Researcher: The target is the co-chaperone DjlA N-terminal domain-containing protein from Phyllobacteriaceae.

Target sequence: MRCSAAPACVAAWAALRTDQQNERGPMSTVSQQEALVFVMVTMAAADSNLSERELSRIGNLVDTLPVFDGYSRDQLVDTANRCTAILNEPNGLDKILGIIREGVPERLHDTAYAVGTEIAAADLHVEQEELRFLQMLRDELDLDKLVVAAIERSARARFRLP

Starting minibinder: SEEAERRRRRLEYEKIRYRAQAFLALLIIWLFGGSLDEEIIRRFEEYYREVMAKVEEIEEEEEELEEEQ

A model of the two together, with the target as the first chain:
Amino acid sequence: MRCSAAPACVAAWAALRTDQQNERGPMSTVSQQEALVFVMVTMAAADSNLSERELSRIGNLVDTLPVFDGYSRDQLVDTANRCTAILNEPNGLDKILGIIREGVPERLHDTAYAVGTEIAAADLHVEQEELRFLQMLRDELDLDKLVVAAIERSARARFRLP
Amino acid sequence: SEEAERRRRRLEYEKIRYRAQAFLALLIIWLFGGSLDEEIIRRFEEYYREVMAKVEEIEEEEEELEEEQ
């Protein structure tokens, strides 16, 4: 085993090279932490500018948000790999939304949307694919319009251009 | 037209699929690059470039679709 890197790293590389997705994993049920990572990974995948800024933003959220207490780098890679596998299935985006709804308790629906907007705002340039996913997300989670407006307004205020 | 709209949506989904693969490669390099062998890092970087080349092909197809309108 070269470098004795995390098992999740080895598994992710194997899946990427063989097109052998994590079909046997618990694709239909995830923890709330995993569901929040699914939001972030899918948002990053919708962004045409895959950048260190987005990676740094995801890492910072995982390191600092109380909902991610105890969540490790190995778990992040493993979860991202599982998310990628599902996205590669027929109707993958719809499946991801269903998994997120099942995994995120109602009390954290606003947290899930806030995490999504945080990643969307990382580059200060929001693509149509990102806007479409955010729309799908708020519809799936049945978010209060006032809550959505507050989250979006906060993101705009924090990332306003000079 | 509805056919152009369906094709546009299909291309959007294809880009998301490939970008997710590219993102995973970048995430692994970013999180574990300091502990990975340089050869393994280069393989992930090569994979990233291969996948993003597919995204570029899709973007060209999107441009052609817009020009056909």

Modeller: Every structure and every effect on binding discussed here is computed rather than measured.

Researcher: With the starting binder as the reference, what do F32V and F44H do? Phe32 rests on the target's Arg73 and Val77, and Phe44 on its Cys9, Trp13 and Leu16.

Modeller: Together they are predicted to destabilize the complex. Val32 only grazes target Asp74, and His44 only grazes target Trp13. Both new side chains are smaller, so lost hydrophobic packing is a likely cause.

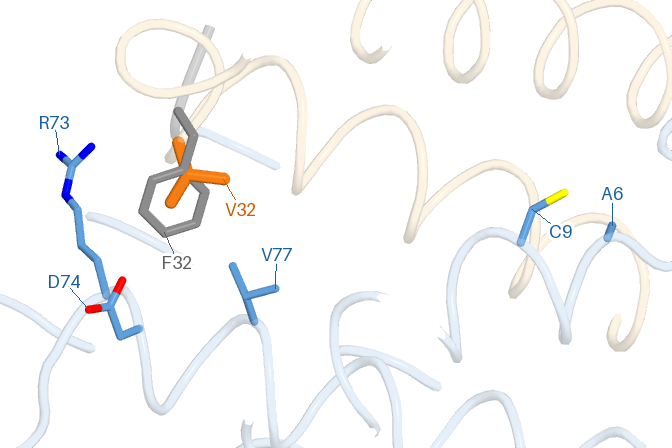
F32V is shown near target Arg73, Asp74 and Val77, with the old side chain gray, the new one orange and target residues blue. Dashes in these pictures mark polar contacts in a single prediction; the description keeps to bonds found in a majority of the models.

Researcher: What about F32W with K15V? The binder's Lys15 forms a salt bridge with target Glu129.

Modeller: This variant is predicted to destabilize the complex greatly, and no reliable bound arrangement emerges. Valine cannot keep the salt bridge and tryptophan may be too bulky, but either mutation could be responsible.

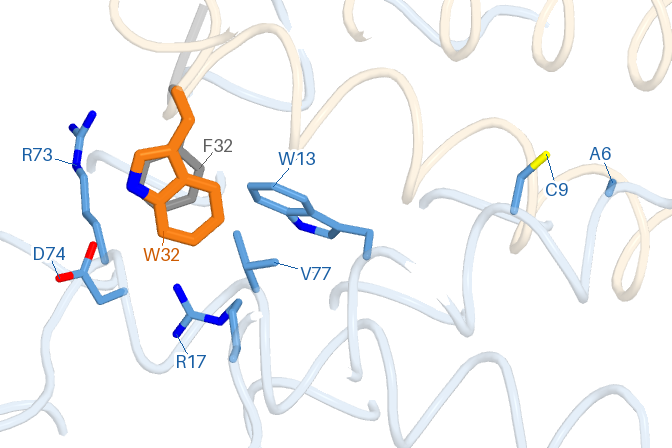
F32W is shown with target Trp13, Arg73 and Val77.

Researcher: And A22Y with Y47V? Ala22 brushes target Leu50, while Tyr47, on the binder's second helix, lies against target Leu16 and hydrogen-bonds to its backbone.

Modeller: Strong destabilization is predicted, with no dependable placement of the binder. Valine lacks the reach and hydroxyl of Tyr47, and a tyrosine at position 22 might crowd its neighbours.

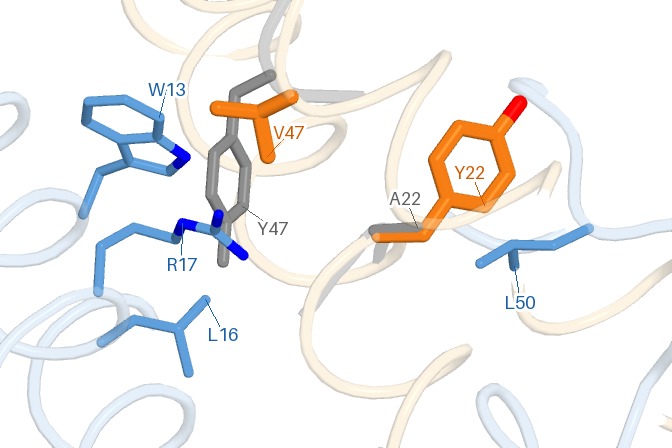
Y47V and A22Y appear with target Trp13, Leu16, Arg17 and Leu50.

Researcher: How do L24F and D37Y fare? Leu24 sits among the target's Ala12, Leu16, Ala80 and Asn81. Asp37, in the binder's loop, has no lasting target contact.

Modeller: They are predicted to destabilize the complex severely. The pose is too uncertain to read new contacts, though I suspect a rigid ring fits poorly in the space around position 24.

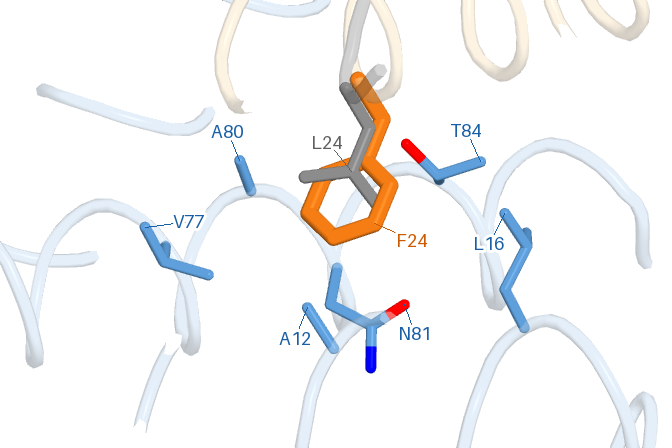
L24F is drawn among target Ala12, Leu16, Ala80 and Asn81.

Researcher: Suppose the loop takes D37V, alongside Y47F at the tyrosine that bonds to target Leu16.

Modeller: That pair is predicted to destabilize the complex. Neither new residue holds a steady contact with the target. Phenylalanine keeps the ring but lacks the hydroxyl, suggesting that the hydrogen bond helps seat the ring, although D37V may contribute to the loss.

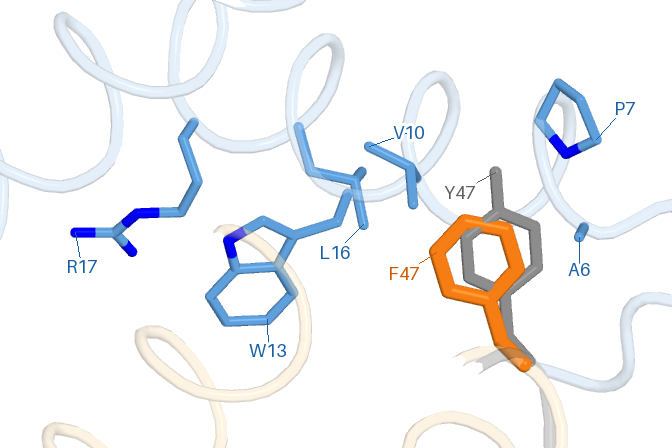
Y47F is shown with target Trp13, Leu16 and Arg17.

Researcher: What happens with L24P and L27P? Both leucines are in the binder's first helix, Leu24 touching target Ala80 and Asn81, and Leu27 target Leu55, Leu76 and Val77.

Modeller: The prediction is a greatly destabilized complex, without a credible binding pose. Proline has no backbone amide hydrogen to donate, so two of them probably distort the helix that carries most of the interface.

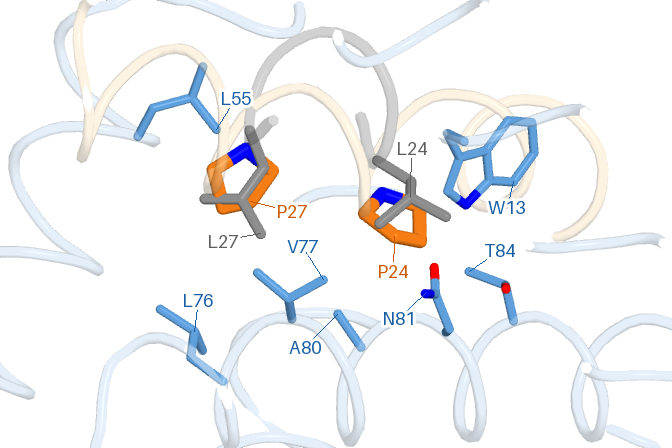
L24P and L27P appear with target Leu55, Leu76, Val77 and Ala80.

Researcher: And R17T with F23Y? The binder's Arg17 skims target Leu87 and Asn88, while Phe23 nestles among target Val41, Ala44, Leu50, Leu55 and Ile58.

Modeller: These are predicted to destabilize the complex sharply, leaving the binder's position unresolved. Burying a hydroxyl in such a nonpolar pocket is plausibly costly, but I cannot separate that from losing the arginine.

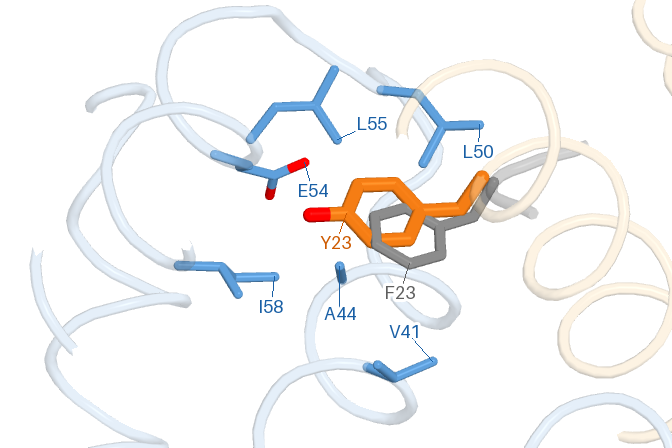
F23Y is drawn with target Val41, Ala44, Leu50, Leu55 and Ile58.

Researcher: What of L36F and F44W? Leu36 touches target Cys9, as does Phe44, which also covers target Trp13 and Leu16.

Modeller: A large destabilization is predicted. Phe36 has no stable contact, and Trp44 lies on target Cys9 and Val10, away from Trp13 and Leu16. Binder Arg17 gains packing against target Asn88, yet the larger rings seem to fit their own patch poorly.

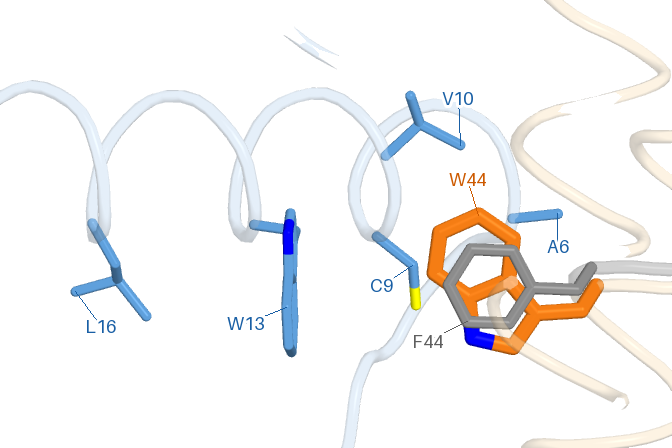
F44W is shown with target Cys9, Val10, Trp13 and Leu16.

Researcher: Consider E12R with R19W. Glu12 lies against target Glu129 and forms a salt bridge with target Arg132. Arg19 runs along the target's Ala45, Asp47 and Ser48.

Modeller: This variant is predicted to destabilize the complex heavily, and it yields no trustworthy pose. Arginine at position 12 would face a like charge in target Arg132, while tryptophan may suit the target's polar loop less well than flexible Arg19 does.

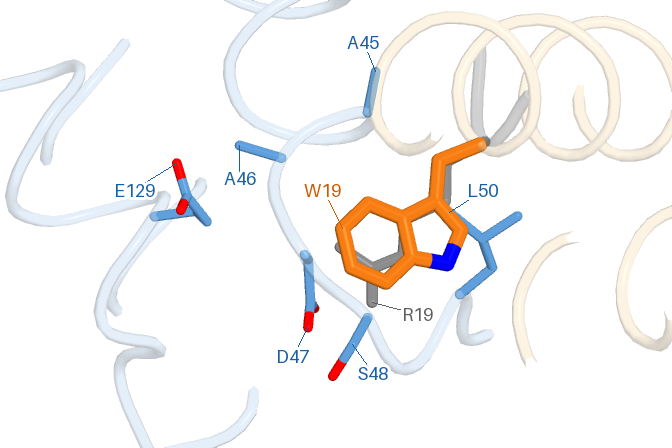
R19W appears with target Ala45, Asp47 and Ser48.

Researcher: How about R17F and E50I? Binder Arg17 has only that light contact with target Leu87 and Asn88, and Glu50 has no steady partner on the target.

Modeller: They are predicted to destabilize the complex. Phe17 does settle against target Ala6, Leu87 and Asn88, but binder Gln21 loses its hydrogen bond to that asparagine. The added packing may not repay the disturbance to this polar spot.

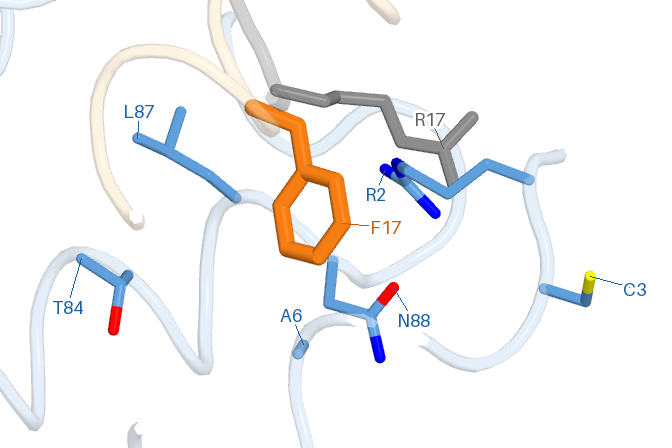
R17F is drawn with target Ala6, Leu87 and Asn88.

Researcher: Returning to the two binder residues on target Cys9, what do L36M and F44Y give?

Modeller: The complex is predicted to be destabilized. Met36 makes no persistent contact, and Tyr44 rests only on target Val10. Each replacement of Phe44 loosens its hold on target Trp13 and Leu16, which suggests phenylalanine fits best, though each comes with a second mutation.

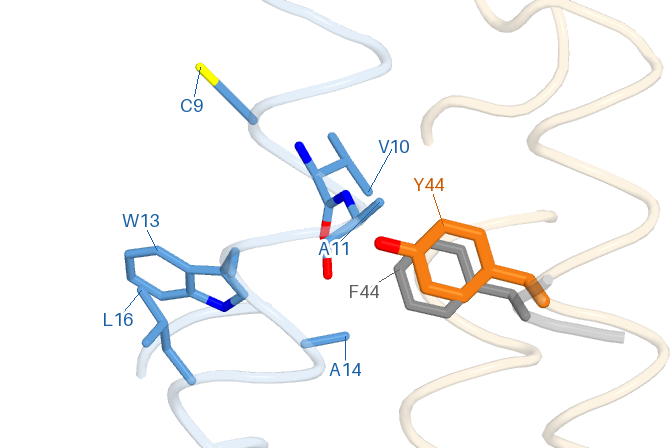
F44Y is shown with target Cys9, Val10, Trp13 and Leu16.

Researcher: And L24T with F32Y? In the reference, still the starting binder, Leu24 meets target Ala12, Leu16, Ala80 and Asn81, and Phe32 meets target Arg73 and Val77.

Modeller: Predicted stability is about unchanged, so neither is kept. Thr24 touches target Asn81 and hydrogen-bonds to Thr84, while Tyr32 stays on target Val77 and bonds to Asp74. New polar contacts may offset the lost packing.

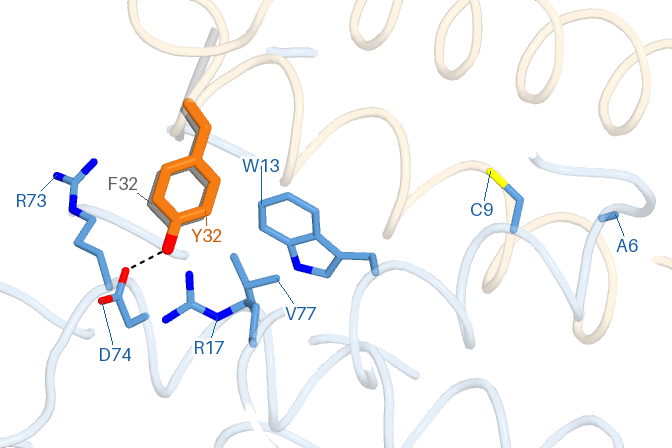
F32Y appears with target Arg73, Asp74 and Val77.

Researcher: What if F32Y comes with L27M instead, at the leucine lying on target Leu55, Leu76 and Val77?

Modeller: This pair is predicted to stabilize the complex, and the variant becomes the reference. Met27 keeps those partners and also reaches target Ala80. Tyr32 leans on the target's Trp13 and Val77, with hydrogen bonds to its Arg17 and the backbone of its Asp74. A longer, flexible side chain in the hydrophobic patch and a hydroxyl at its polar edge could both help.

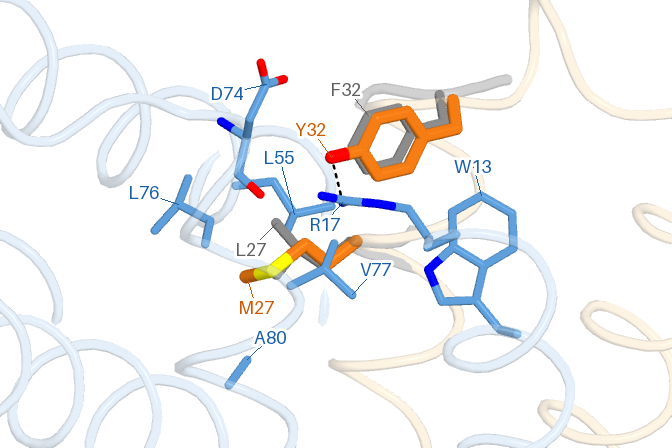
F32Y and L27M are drawn with target Trp13, Arg17, Leu55, Asp74, Val77 and Ala80.

Researcher: From that reference, what do I16M and Y48I do? Ile16 now sits on target Ala45 and Ala46, and Tyr48 just reaches target Leu50.

Modeller: They are predicted to leave stability much as it is, and the reference stands. Met16 adds target Leu93, while Ile48 remains marginal. Other contacts form, but binder Arg19 loses target Leu50. The contacts do not clearly explain why no gain follows.

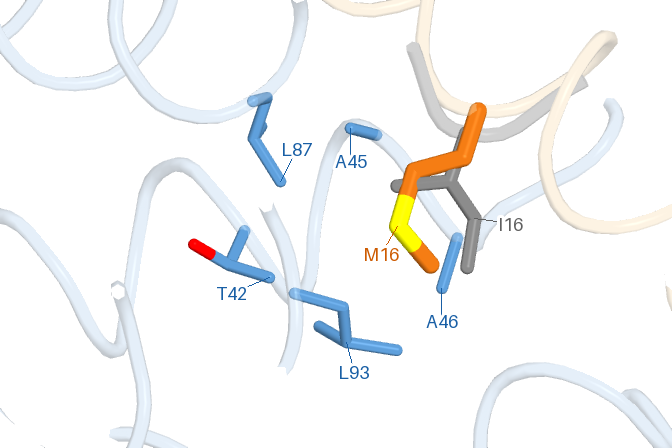
I16M is shown with target Ala45, Ala46 and Leu93.

Researcher: What about Q21N with F23L? Gln21 touches target Thr84 and bonds to Asn88, and Phe23 contacts target Ala44, Leu50, Glu54, Leu55 and Ile58.

Modeller: These mutations are predicted to destabilize the complex. Asn21 preserves the glutamine's contacts, whereas Leu23 reaches only target Val41 and Leu55. An underfilled pocket therefore looks the likelier cause.

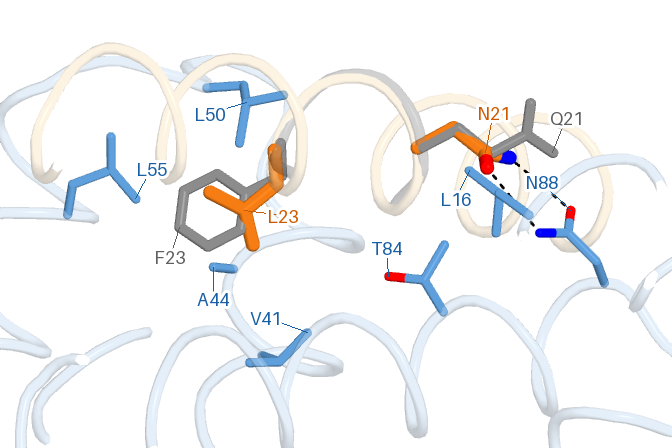
F23L and Q21N appear with target Val41, Leu55, Thr84 and Asn88.

Researcher: And M27L with V51G? Met27 spans target Leu55, Leu76, Val77 and Ala80, while binder Val51 has no regular target contact.

Modeller: Little change in stability is predicted, so the reference keeps Met27 and Val51. Leu27 gives up target Ala80, and contacts elsewhere are both gained and lost. This hints that methionine is not essential, though the accompanying glycine clouds the comparison.

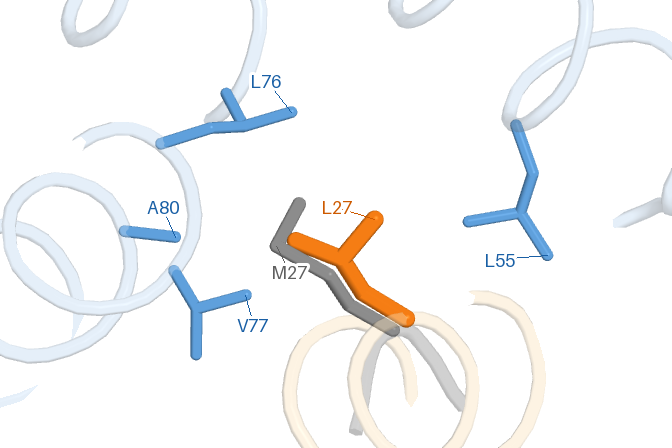
M27L is drawn with target Leu55, Leu76, Val77 and Ala80.

Researcher: How do W30V and Y32Q compare? Trp30 covers target Glu52, Leu55 and Ser56. Tyr32 has its packing on target Trp13 and Val77, plus its hydrogen bonds.

Modeller: They are predicted to be roughly neutral and are not carried forward. Val30 retains target Glu52 and Leu55, and Gln32 retains only target Val77. Small gains elsewhere, such as binder Leu31 meeting target Leu55, may compensate. Neither ring appears indispensable.

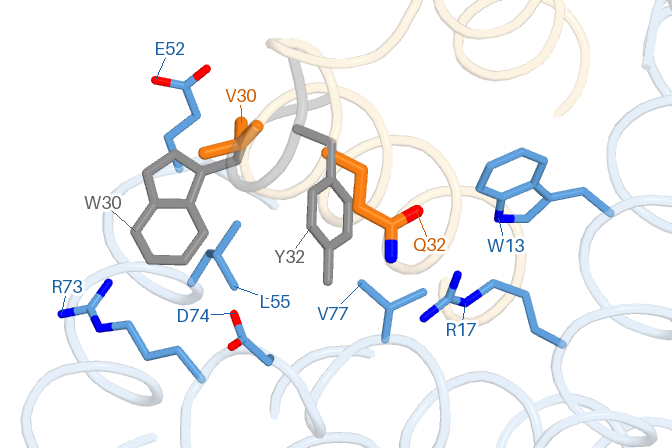
Y32Q and W30V are shown with target Trp13, Glu52, Leu55 and Val77.

Researcher: What comes of L26M and E50A? Leu26 rests on target Leu50, and binder Glu50 now faintly touches target Cys3.

Modeller: The variant is predicted to stabilize the complex and becomes the reference. Met26 extends across target Leu50, Ser51 and Leu55, while Ala50 has no steady contact. Broader packing may help, as may alanine's preference for helices, and their shares cannot be separated.

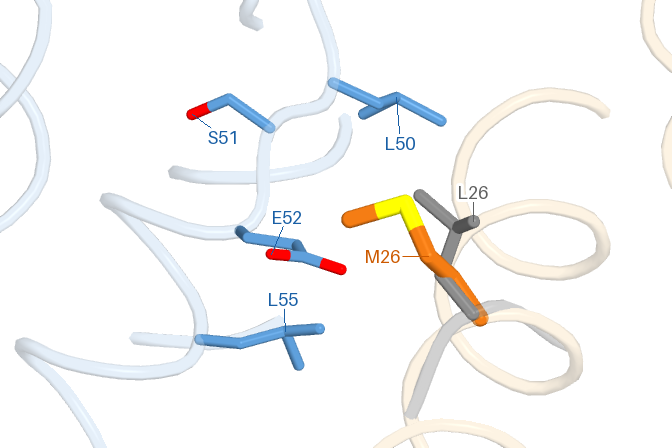
L26M appears with target Leu50, Ser51, Glu52 and Leu55.

Researcher: Which design is best overall?

Modeller: The one carrying L26M, L27M, F32Y and E50A. Together they are predicted to stabilize the complex greatly relative to the start, with a confidently modelled interface.

Final sequence: SEEAERRRRRLEYEKIRYRAQAFLAMMIIWLYGGSLDEEIIRRFEEYYRAVMAKVEEIEEEEEELEEEQ

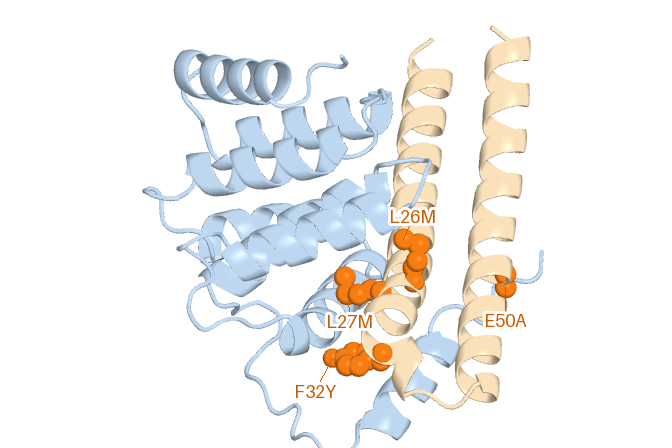
The whole final complex is shown with the target pale blue, the binder pale orange and side chains that differ from the start as orange spheres.

Researcher: So what does this target want from a binder?

Modeller: The predictions favor a hydrophobic face on the first helix, although paired mutations make each assignment an inference. Phe23 fills the pocket by target Leu50, Leu55 and Ile58, flanked by flexible Met26 and Met27 and a modestly sized residue at 24. On the second helix, they favor Phe44 against target Cys9 and Trp13, and tyrosine at 47, even though its final contact is with target Cys9 rather than Leu16.

They also favor keeping the polar partners: binder Glu12 with target Arg132, Lys15 with target Glu129, Arg19 along the target's Asp47 loop, and binder Arg17 and Gln21 with target Asn88. Binder positions 16, 30 and 32 seem more tolerant. The changes to avoid are prolines in the first helix, broken salt bridges, bulky rings at 19, 22 or 24, and replacements of Phe23 or Phe44, even by tyrosine.